# Designing a minibinder for a Pseudanabaena HEAT repeat protein

The binder covered a mostly helical surface near the N-terminus of its target, a HEAT repeat domain-containing protein from an unclassified Pseudanabaena. Leucines, valines and a tyrosine gave this patch a hydrophobic character, with polar and charged side chains alongside them.

The target sequence: MNYSETLLKLCILGLKGDDPVVQQSAISNLGQLANTPYADSALEIILEVANSKKVTVRVQVASALRNFEDPRVESALVKLRNDSDYRVVAATLEWLT

The starting design, an 81-residue minibinder: SAAIQAERKKIAAIVLEVMPPKEAAKIRAEIKRLGRVSKSARRRMMDRMADYLEGTDHPPLRRQAQIMFRSAEEADDDDDD

A model of the two together, with the target as the first chain:
Amino acid sequence: MNYSETLLKLCILGLKGDDPVVQQSAISNLGQLANTPYADSALEIILEVANSKKVTVRVQVASALRNFEDPRVESALVKLRNDSDYRVVAATLEWLT
Amino acid sequence: SAAIQAERKKIAAIVLEVMPPKEAAKIRAEIKRLGRVSKSARRRMMDRMADYLEGTDHPPLRRQAQIMFRSAEEADDDDDD
């Protein structure tokens, strides 16, 4: 049973649709693949939607990117940290205690 | 309607890949035998797939499948009824 591969396939399919709840869930679940053999594939998909016109998608991308240890994350977070929408910027910031 | 049914079939095809082949074959056979399945038969098949996923101890997969099936059902209700 390859549950991680199946999850990846479902997330790809969900992102092709136009339901924002499905899309947000898909991006969050792609983040859950960060410590699996599918991490590179999941990250590629997240980065593909990082430029979405939907603020809710960009916010979720910023949150999901934190799960990955990959050089591409830094450059993506720099762009999202300079986003025109403050909710996206806030999602890239680390919490202070 | 036809686009929604195609979407539902794609979701189901992916979920059936992780089910035991015997259980997956039963669901595929029911779909083929009925042709255009009734709303209640679709719900029963989705419940069986969701119940299987719940037993797999893979919450992200279960949640993603459930959300996508629910979204497809909501779209079908708006289009059909």
């Amino acid at each position: 049973m390859n549950y991680s591969e199946t999850l990846l396939k479902l997330c790809i399919l969900g992102l092709k649709g136009d339901d924002p709840v499905v899309q947000q869930s898909a991006i969050s679940n792609l983040g859950q693949l960060a410590n699996t053999p599918y991490a590179d594939s999941a990250l590629e998909i997240i980065l593909e939607v990082a430029n979405s016109k939907k603020v809710t998608v960009r916010v979720q991308v910023a949150s999901a990117l934190r799960n990955f240890e990959d050089p591409r994350v830094e450059s993506a977070l720099v762009k999202l940290r300079n986003d025109s929408d403050y909710r996206v910027v806030a999602a890239t910031l680390e919490w202070l205690t | 309607s036809a686009a929604i049914q195609a979407e539902r079939k794609k979701i189901a095809a992916i979920v059936l890949e992780v089910m035991p082949p015997k259980e997956a074959a039963k669901i595929r056979a029911e779909i083929k035998r009925l042709g255009r399945v009734s709303k209640s038969a679709r719900r029963r098949m989705m419940d069986r797939m969701a119940d299987y996923l719940e037993g797999t101890d893979h919450p992200p997969l279960r949640r993603q499948a459930q959300i996508m099936f629910r979204s497809a059902e909501e779209a079908d209700d708006d289009d059909d009824d």

Everything said here about structures and binding came from computational prediction, and none of it was measured.

At the start, the binder's first helix laid I14 against target K9, L10 and L13, while loop residues T56 and H58 met target Y3. The fourth helix supplied L61, I67 and M68 for packing, along with Q64, which hydrogen bonded to target S25, N29 and the backbone of A26. Each design below was built from the best one so far, called the reference, and compared with it.

1. Predicted binding after D79E was essentially unchanged, so the starting design remained the reference. Neither aspartate nor the longer glutamate made lasting contact with the target from this spot on the fourth helix, and the charge stayed the same.

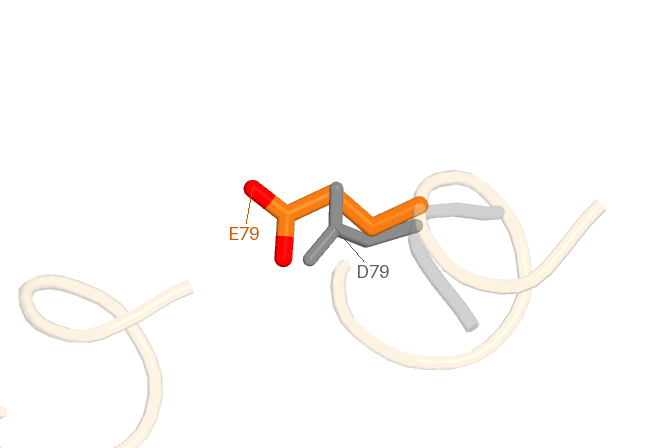
D79E, with the old side chain gray and the new one orange; target residues, blue in close-ups, are too distant to appear here. Dashes in these pictures mark polar contacts in a single prediction; the description keeps to bonds found in a majority of the models.

2. P60L, compared with the reference, was predicted to reduce affinity and was dropped. The proline, early in the fourth helix, had rested against target Q32 and made a backbone hydrogen bond to N29. Leucine touched both and reached target L7, but lacked that bond. The extra packing may not have made up for the altered backbone contact in this setting.

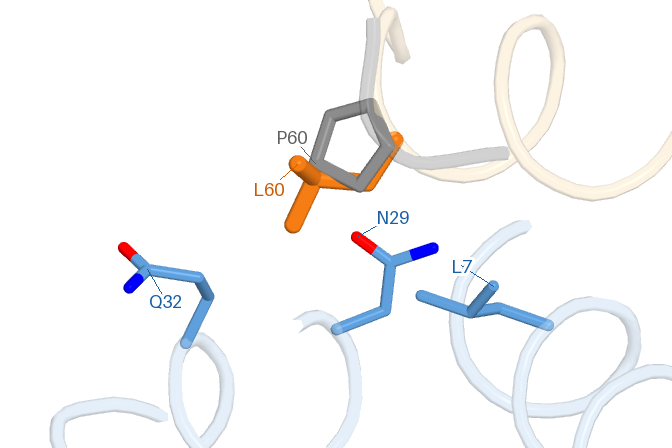
P60L beside target L7, N29 and Q32.

3. If I had to sum up the prediction for T56V in a word, it would be better. This loop residue lay against target Y3 before and after. Valine has nearly the shape of threonine, with a methyl in place of the hydroxyl, so it probably offered the aromatic ring a more hydrophobic partner. The design became the reference.

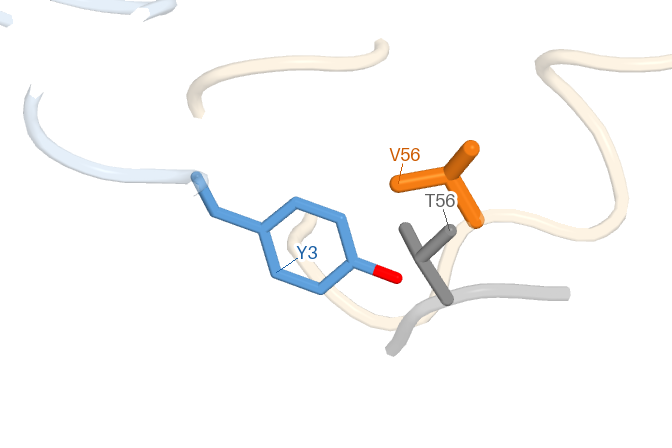
T56V beside target Y3.

4. The binder with E17W was expected to bind far less avidly than the reference and was set aside. Glutamate on the first helix had formed a salt bridge with target K9. Tryptophan leaned on K9 and L10 instead, and binder I14 lost touch with target L13. A bulky, uncharged ring seemed a poor exchange for the charge pair and may have disturbed the neighboring packing.

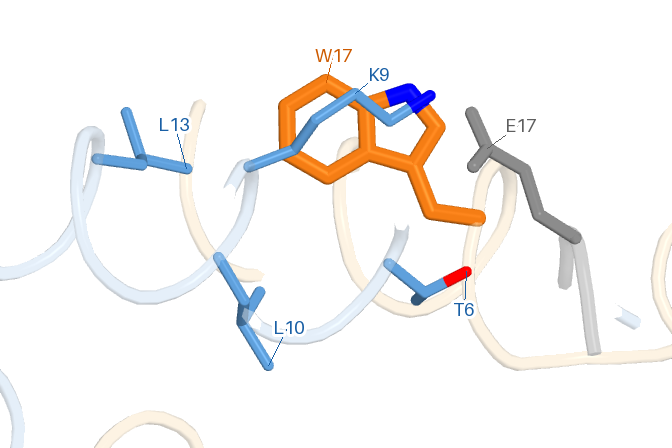
E17W with target T6, K9, L10 and L13.

5. Predicted binding after L61R was sharply reduced, and the reference stood. Leucine on the fourth helix had nestled among target Y3, T6, L7 and L10. With arginine, the binder could not be placed reliably on the target. The likely cause was the cost of burying a long, charged side chain in a largely hydrophobic site.

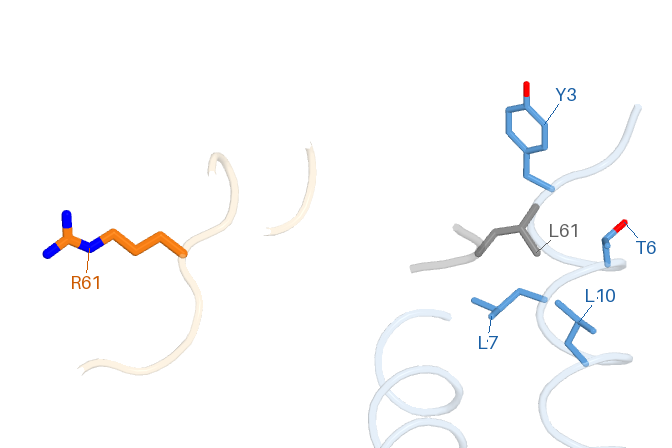
L61R laid onto the earlier design's pose, with target Y3, T6, L7 and L10.

6. R36L was predicted to enhance affinity over the reference, and it was carried forward with T56V. This loop position had no persistent contact with the target as either arginine or leucine, so the contacts did not explain the gain. An effect on the binder's own fold or charge was possible.

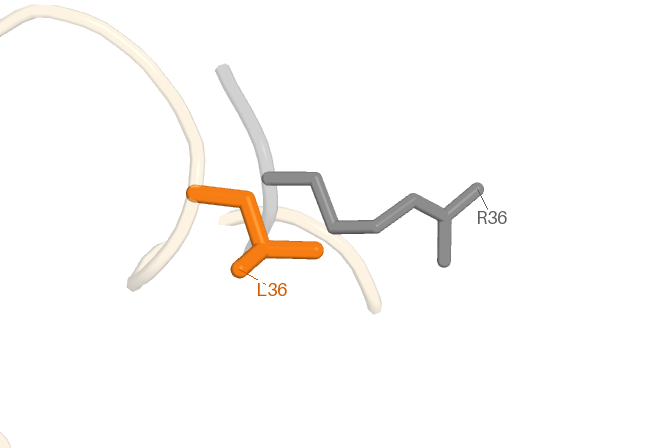
R36L, with no target residue near enough to draw.

7. For P60A, M68Y and A72I together, the prediction in a word was better, and all three fourth-helix substitutions entered the reference. Alanine kept the proline's packing against target N29 and Q32, while position 72 still made no stable contact. Tyrosine covered target L10, L13, G14 and V22 as methionine had, and added hydrogen bonds to the backbone of L13 and G14. Elsewhere, binder Y52, H58 and R63 gained hydrogen bonds to target Y3, S4 and N29, respectively. This design alone could not show which substitution deserved the credit.

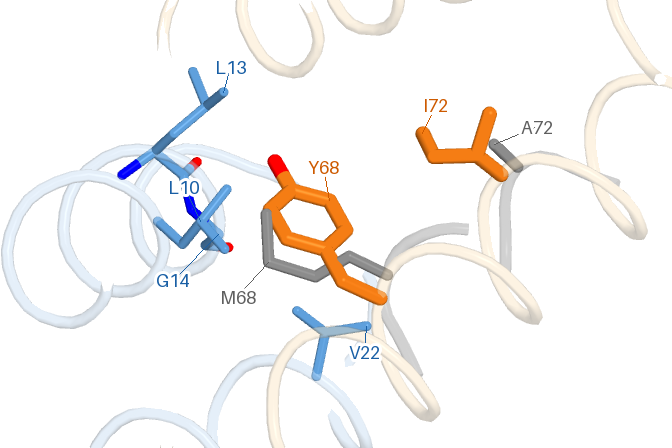
M68Y and A72I with target L10, L13, G14 and V22.

8. With I11T, the binder was expected to hold the target much less tightly, so isoleucine stayed. Both side chains only grazed target L10 and L13 from the first helix, yet binder Y52, H58 and Q64 lost their hydrogen bonds to target Y3, S4 and the V22 backbone. Isoleucine may have supported the binder's own helical packing, a job less suited to the smaller, polar threonine.

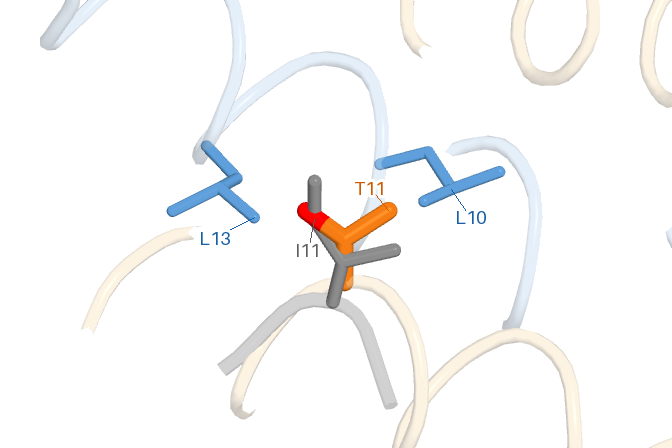
I11T with target L10 and L13.

9. Modelled binding after E7F fell steeply, and the substitution was discarded. Glutamate on the first helix had just brushed target L13, whereas phenylalanine packed against it. New hydrogen bonds joined the binder's A60 backbone to target N29 and its Y68 to the target L10 backbone. However, binder H58 and Q64 lost their bonds to target S4 and V22, and I67 left target S25. The ring may have shifted the binder into a poorer overall fit.

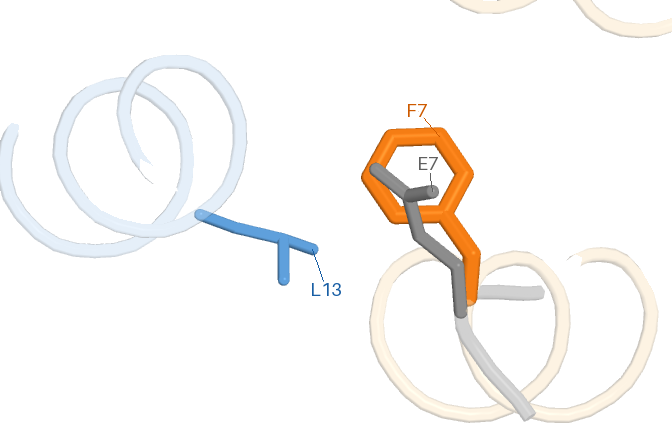
E7F beside target L13.

10. I67A, compared with the reference, was predicted to lower affinity and was not kept. Isoleucine on the fourth helix had covered target V21, V22 and S25, but alanine scarcely reached the latter two. Binder V15 and Y68 gained contacts with target L10, while Y52 lost its bond to target Y3. The target's valines apparently needed more hydrophobic cover than a methyl group could give.

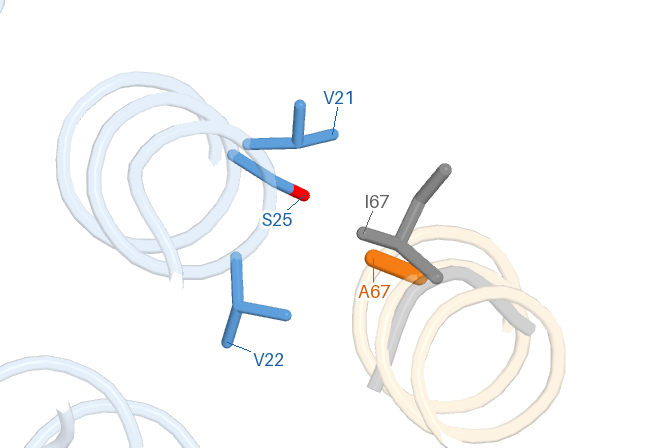
I67A with target V21, V22 and S25.

11. My short summary of the prediction for I14Y, A60E and S71N would be much worse, and none was retained. In the reference, binder I14 packed against target T6, K9 and L10, A60 met N29 and Q32, and S71 hydrogen bonded to D19. The variant gave no dependable bound arrangement. Crowding by tyrosine, the new charge or a disturbed hydrogen bond could each have contributed.

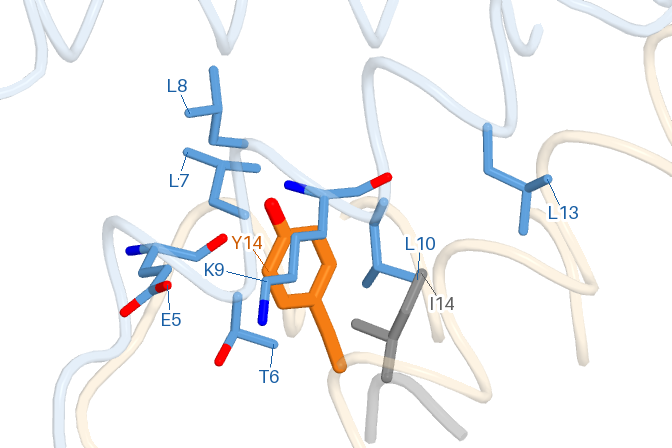
I14Y laid onto the earlier design's pose, with nearby target residues including T6, K9, L10 and L13.

12. The binder with K10E, I11T and Y68M was expected to bind far less avidly, leaving the reference in place. On the first helix, position 10 still lay against target L13 and position 11 remained marginal. Methionine kept the packing at 68 but could not make the tyrosine's hydrogen bonds. Binder Y52 also lost its bond to target Y3, and Q64 and I67 lost contacts with target V22. Since I11T had been very damaging alone, the other two substitutions could not be judged here.

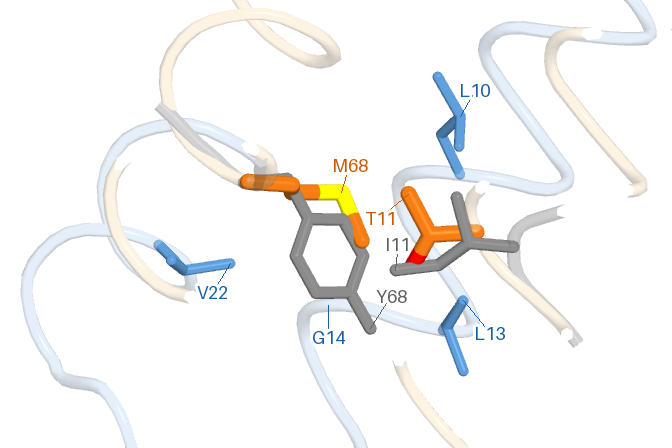
Y68M and I11T with target L10, L13, G14 and V22.

13. Computed binding after I14R was greatly weakened, and isoleucine was retained. Arginine still lay along target K9 and L10, but gave up T6 and brought its positive charge close to that of K9. The bonds from binder Y52, H58 and Q64 to target Y3, S4 and V22 also disappeared. Repulsion and poorer hydrophobic packing were plausible causes.

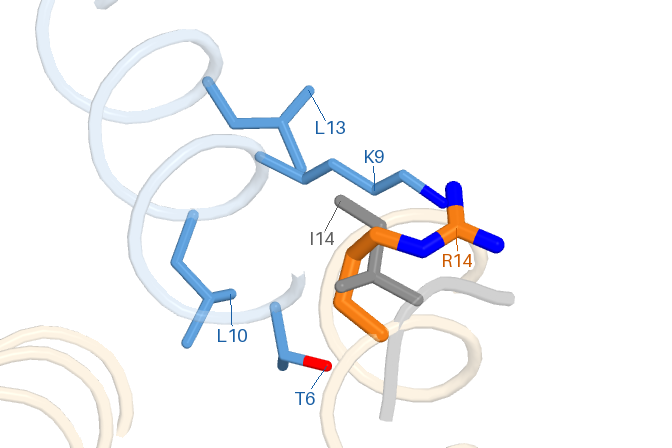
I14R with target T6, K9, L10 and L13.

14. A6R was predicted to preserve affinity, and the reference did not change. Neither residue engaged the target steadily from this first-helix position. The salt bridge between binder E17 and target K9 vanished without an evident penalty, which suggested that E17W had suffered from more than the loss of that pair.

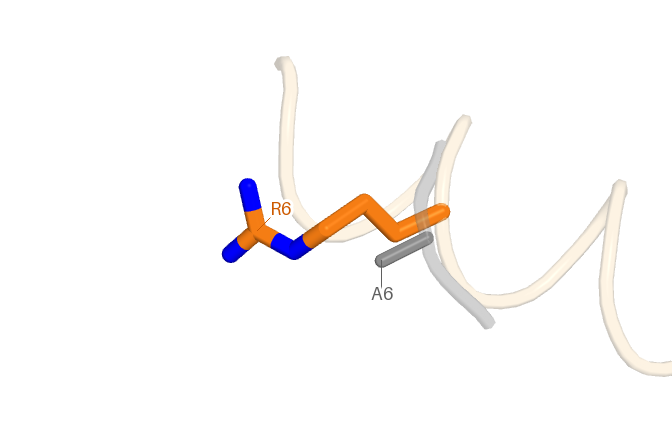
A6R, with no target residue close enough to show.

15. Put briefly, the prediction for L61W was far worse, so leucine stayed. Tryptophan kept the contacts with target Y3, T6 and L7, added L10 and hydrogen bonded to T6. Around it, binder E17 gained packing against target T6, and A60 traded packing against N29 for a backbone hydrogen bond. Binder Y52 and H58 lost their bonds to target Y3 and S4. The ring was probably too large to fit without displacing its neighbors.

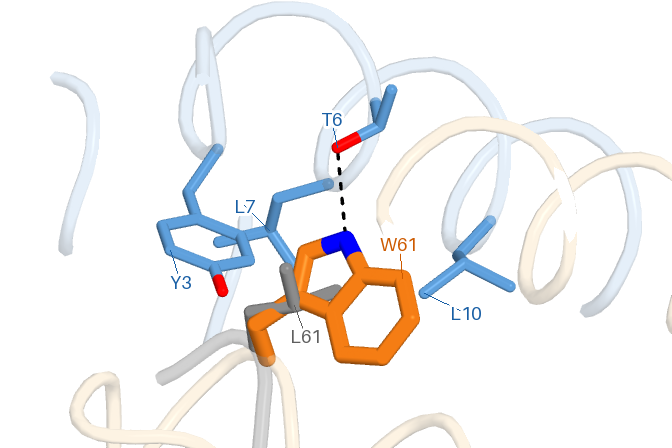
L61W with target Y3, T6, L7 and L10.

16. The binder carrying E7A, K22E and I67A was expected to bind much more weakly than the reference and was rejected. Before the change, binder E7 had skimmed target L13, K22 on the second helix had made no regular contact, and I67 had covered target V21, V22 and S25. Afterward, no trustworthy pose emerged. I67A alone had cost less, so one or both of the other substitutions probably added to the damage.

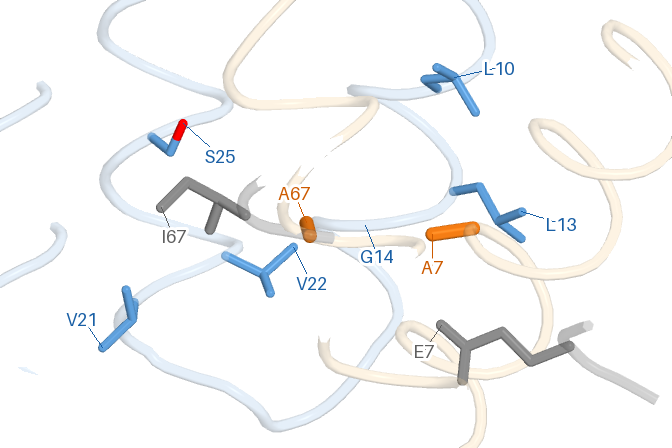
I67A and E7A laid onto the earlier design's pose, with target L10, L13, G14, V21, V22 and S25.

17. Predicted binding after Y68F was reduced, and tyrosine was kept. Phenylalanine covered the same target residues, L10, L13, G14 and V22, but without a hydroxyl it lost the hydrogen bonds to the L13 and G14 backbone. The bonds made by binder Y52, H58 and R63 went too. This isolated the hydroxyl and suggested that it helped seat the wider interface.

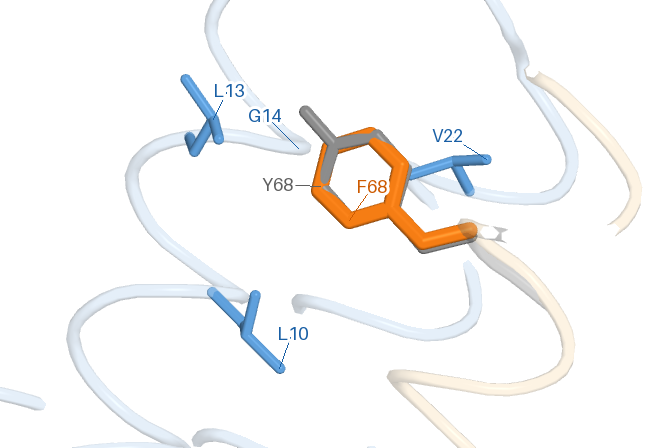
Y68F with target L10, L13, G14 and V22.

18. A60L, compared with the reference, was predicted to leave affinity about the same and was not adopted. Leucine kept the alanine's contacts with target N29 and Q32, reached L7 and made a backbone hydrogen bond to N29. That bond had been missing after P60L, which might explain why leucine was tolerated here, although both the residue replaced and the surrounding sequence differed.

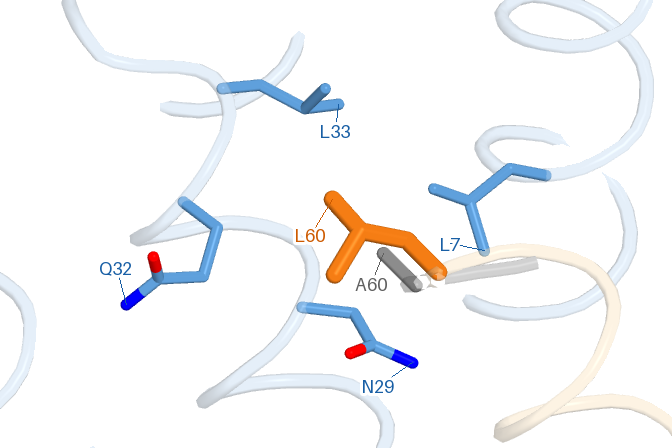
A60L with target L7, N29, Q32 and L33.

The best design overall was design 7, carrying R36L, T56V, P60A, M68Y and A72I. It was predicted to bind far better than the start, and its interface was modelled with confidence.

Its sequence: SAAIQAERKKIAAIVLEVMPPKEAAKIRAEIKRLGLVSKSARRRMMDRMADYLEGVDHPALRRQAQIYFRSIEEADDDDDD

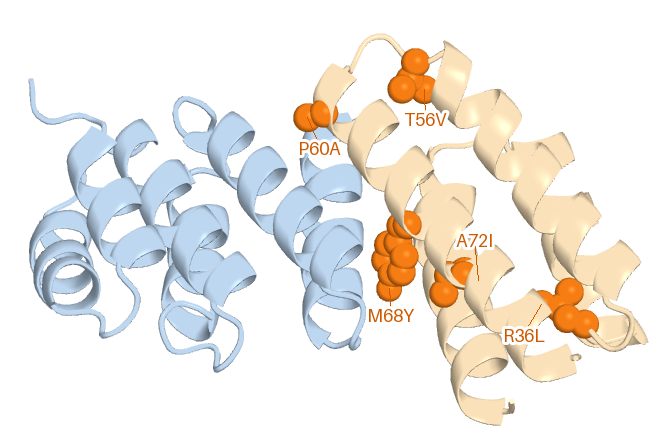
The final complex, with the target pale blue, the binder pale orange and the side chains that differ from the start as orange spheres.

For this target, the predictions favored medium-sized aliphatic side chains at the heart of the interface: binder I14 against target T6, K9 and L10, L61 against Y3, T6 and L7, and I67 against V21, V22 and S25. They preferred valine to threonine at binder position 56, beside target Y3, and favored tyrosine at 68, where it could both pack and hydrogen bond to the target backbone. Away from the main contacts, they favored isoleucine at 11 and leucine at 36, while position 60 accepted alanine or leucine in the final setting.

Polar contacts completed the favored interface, with binder E17 paired with target K9, Y52 with Y3, H58 with S4, R63 with N29, Q64 with S25 and N29, and S71 with D19. Of these, only E17 was substituted on its own, so their individual worth remained uncertain. The predictions argued against arginine at binder positions 14 and 61, against trimming I67 or removing the hydroxyl of Y68, and against bulky aromatic rings at 7, 17 and 61, even where those rings made new contacts.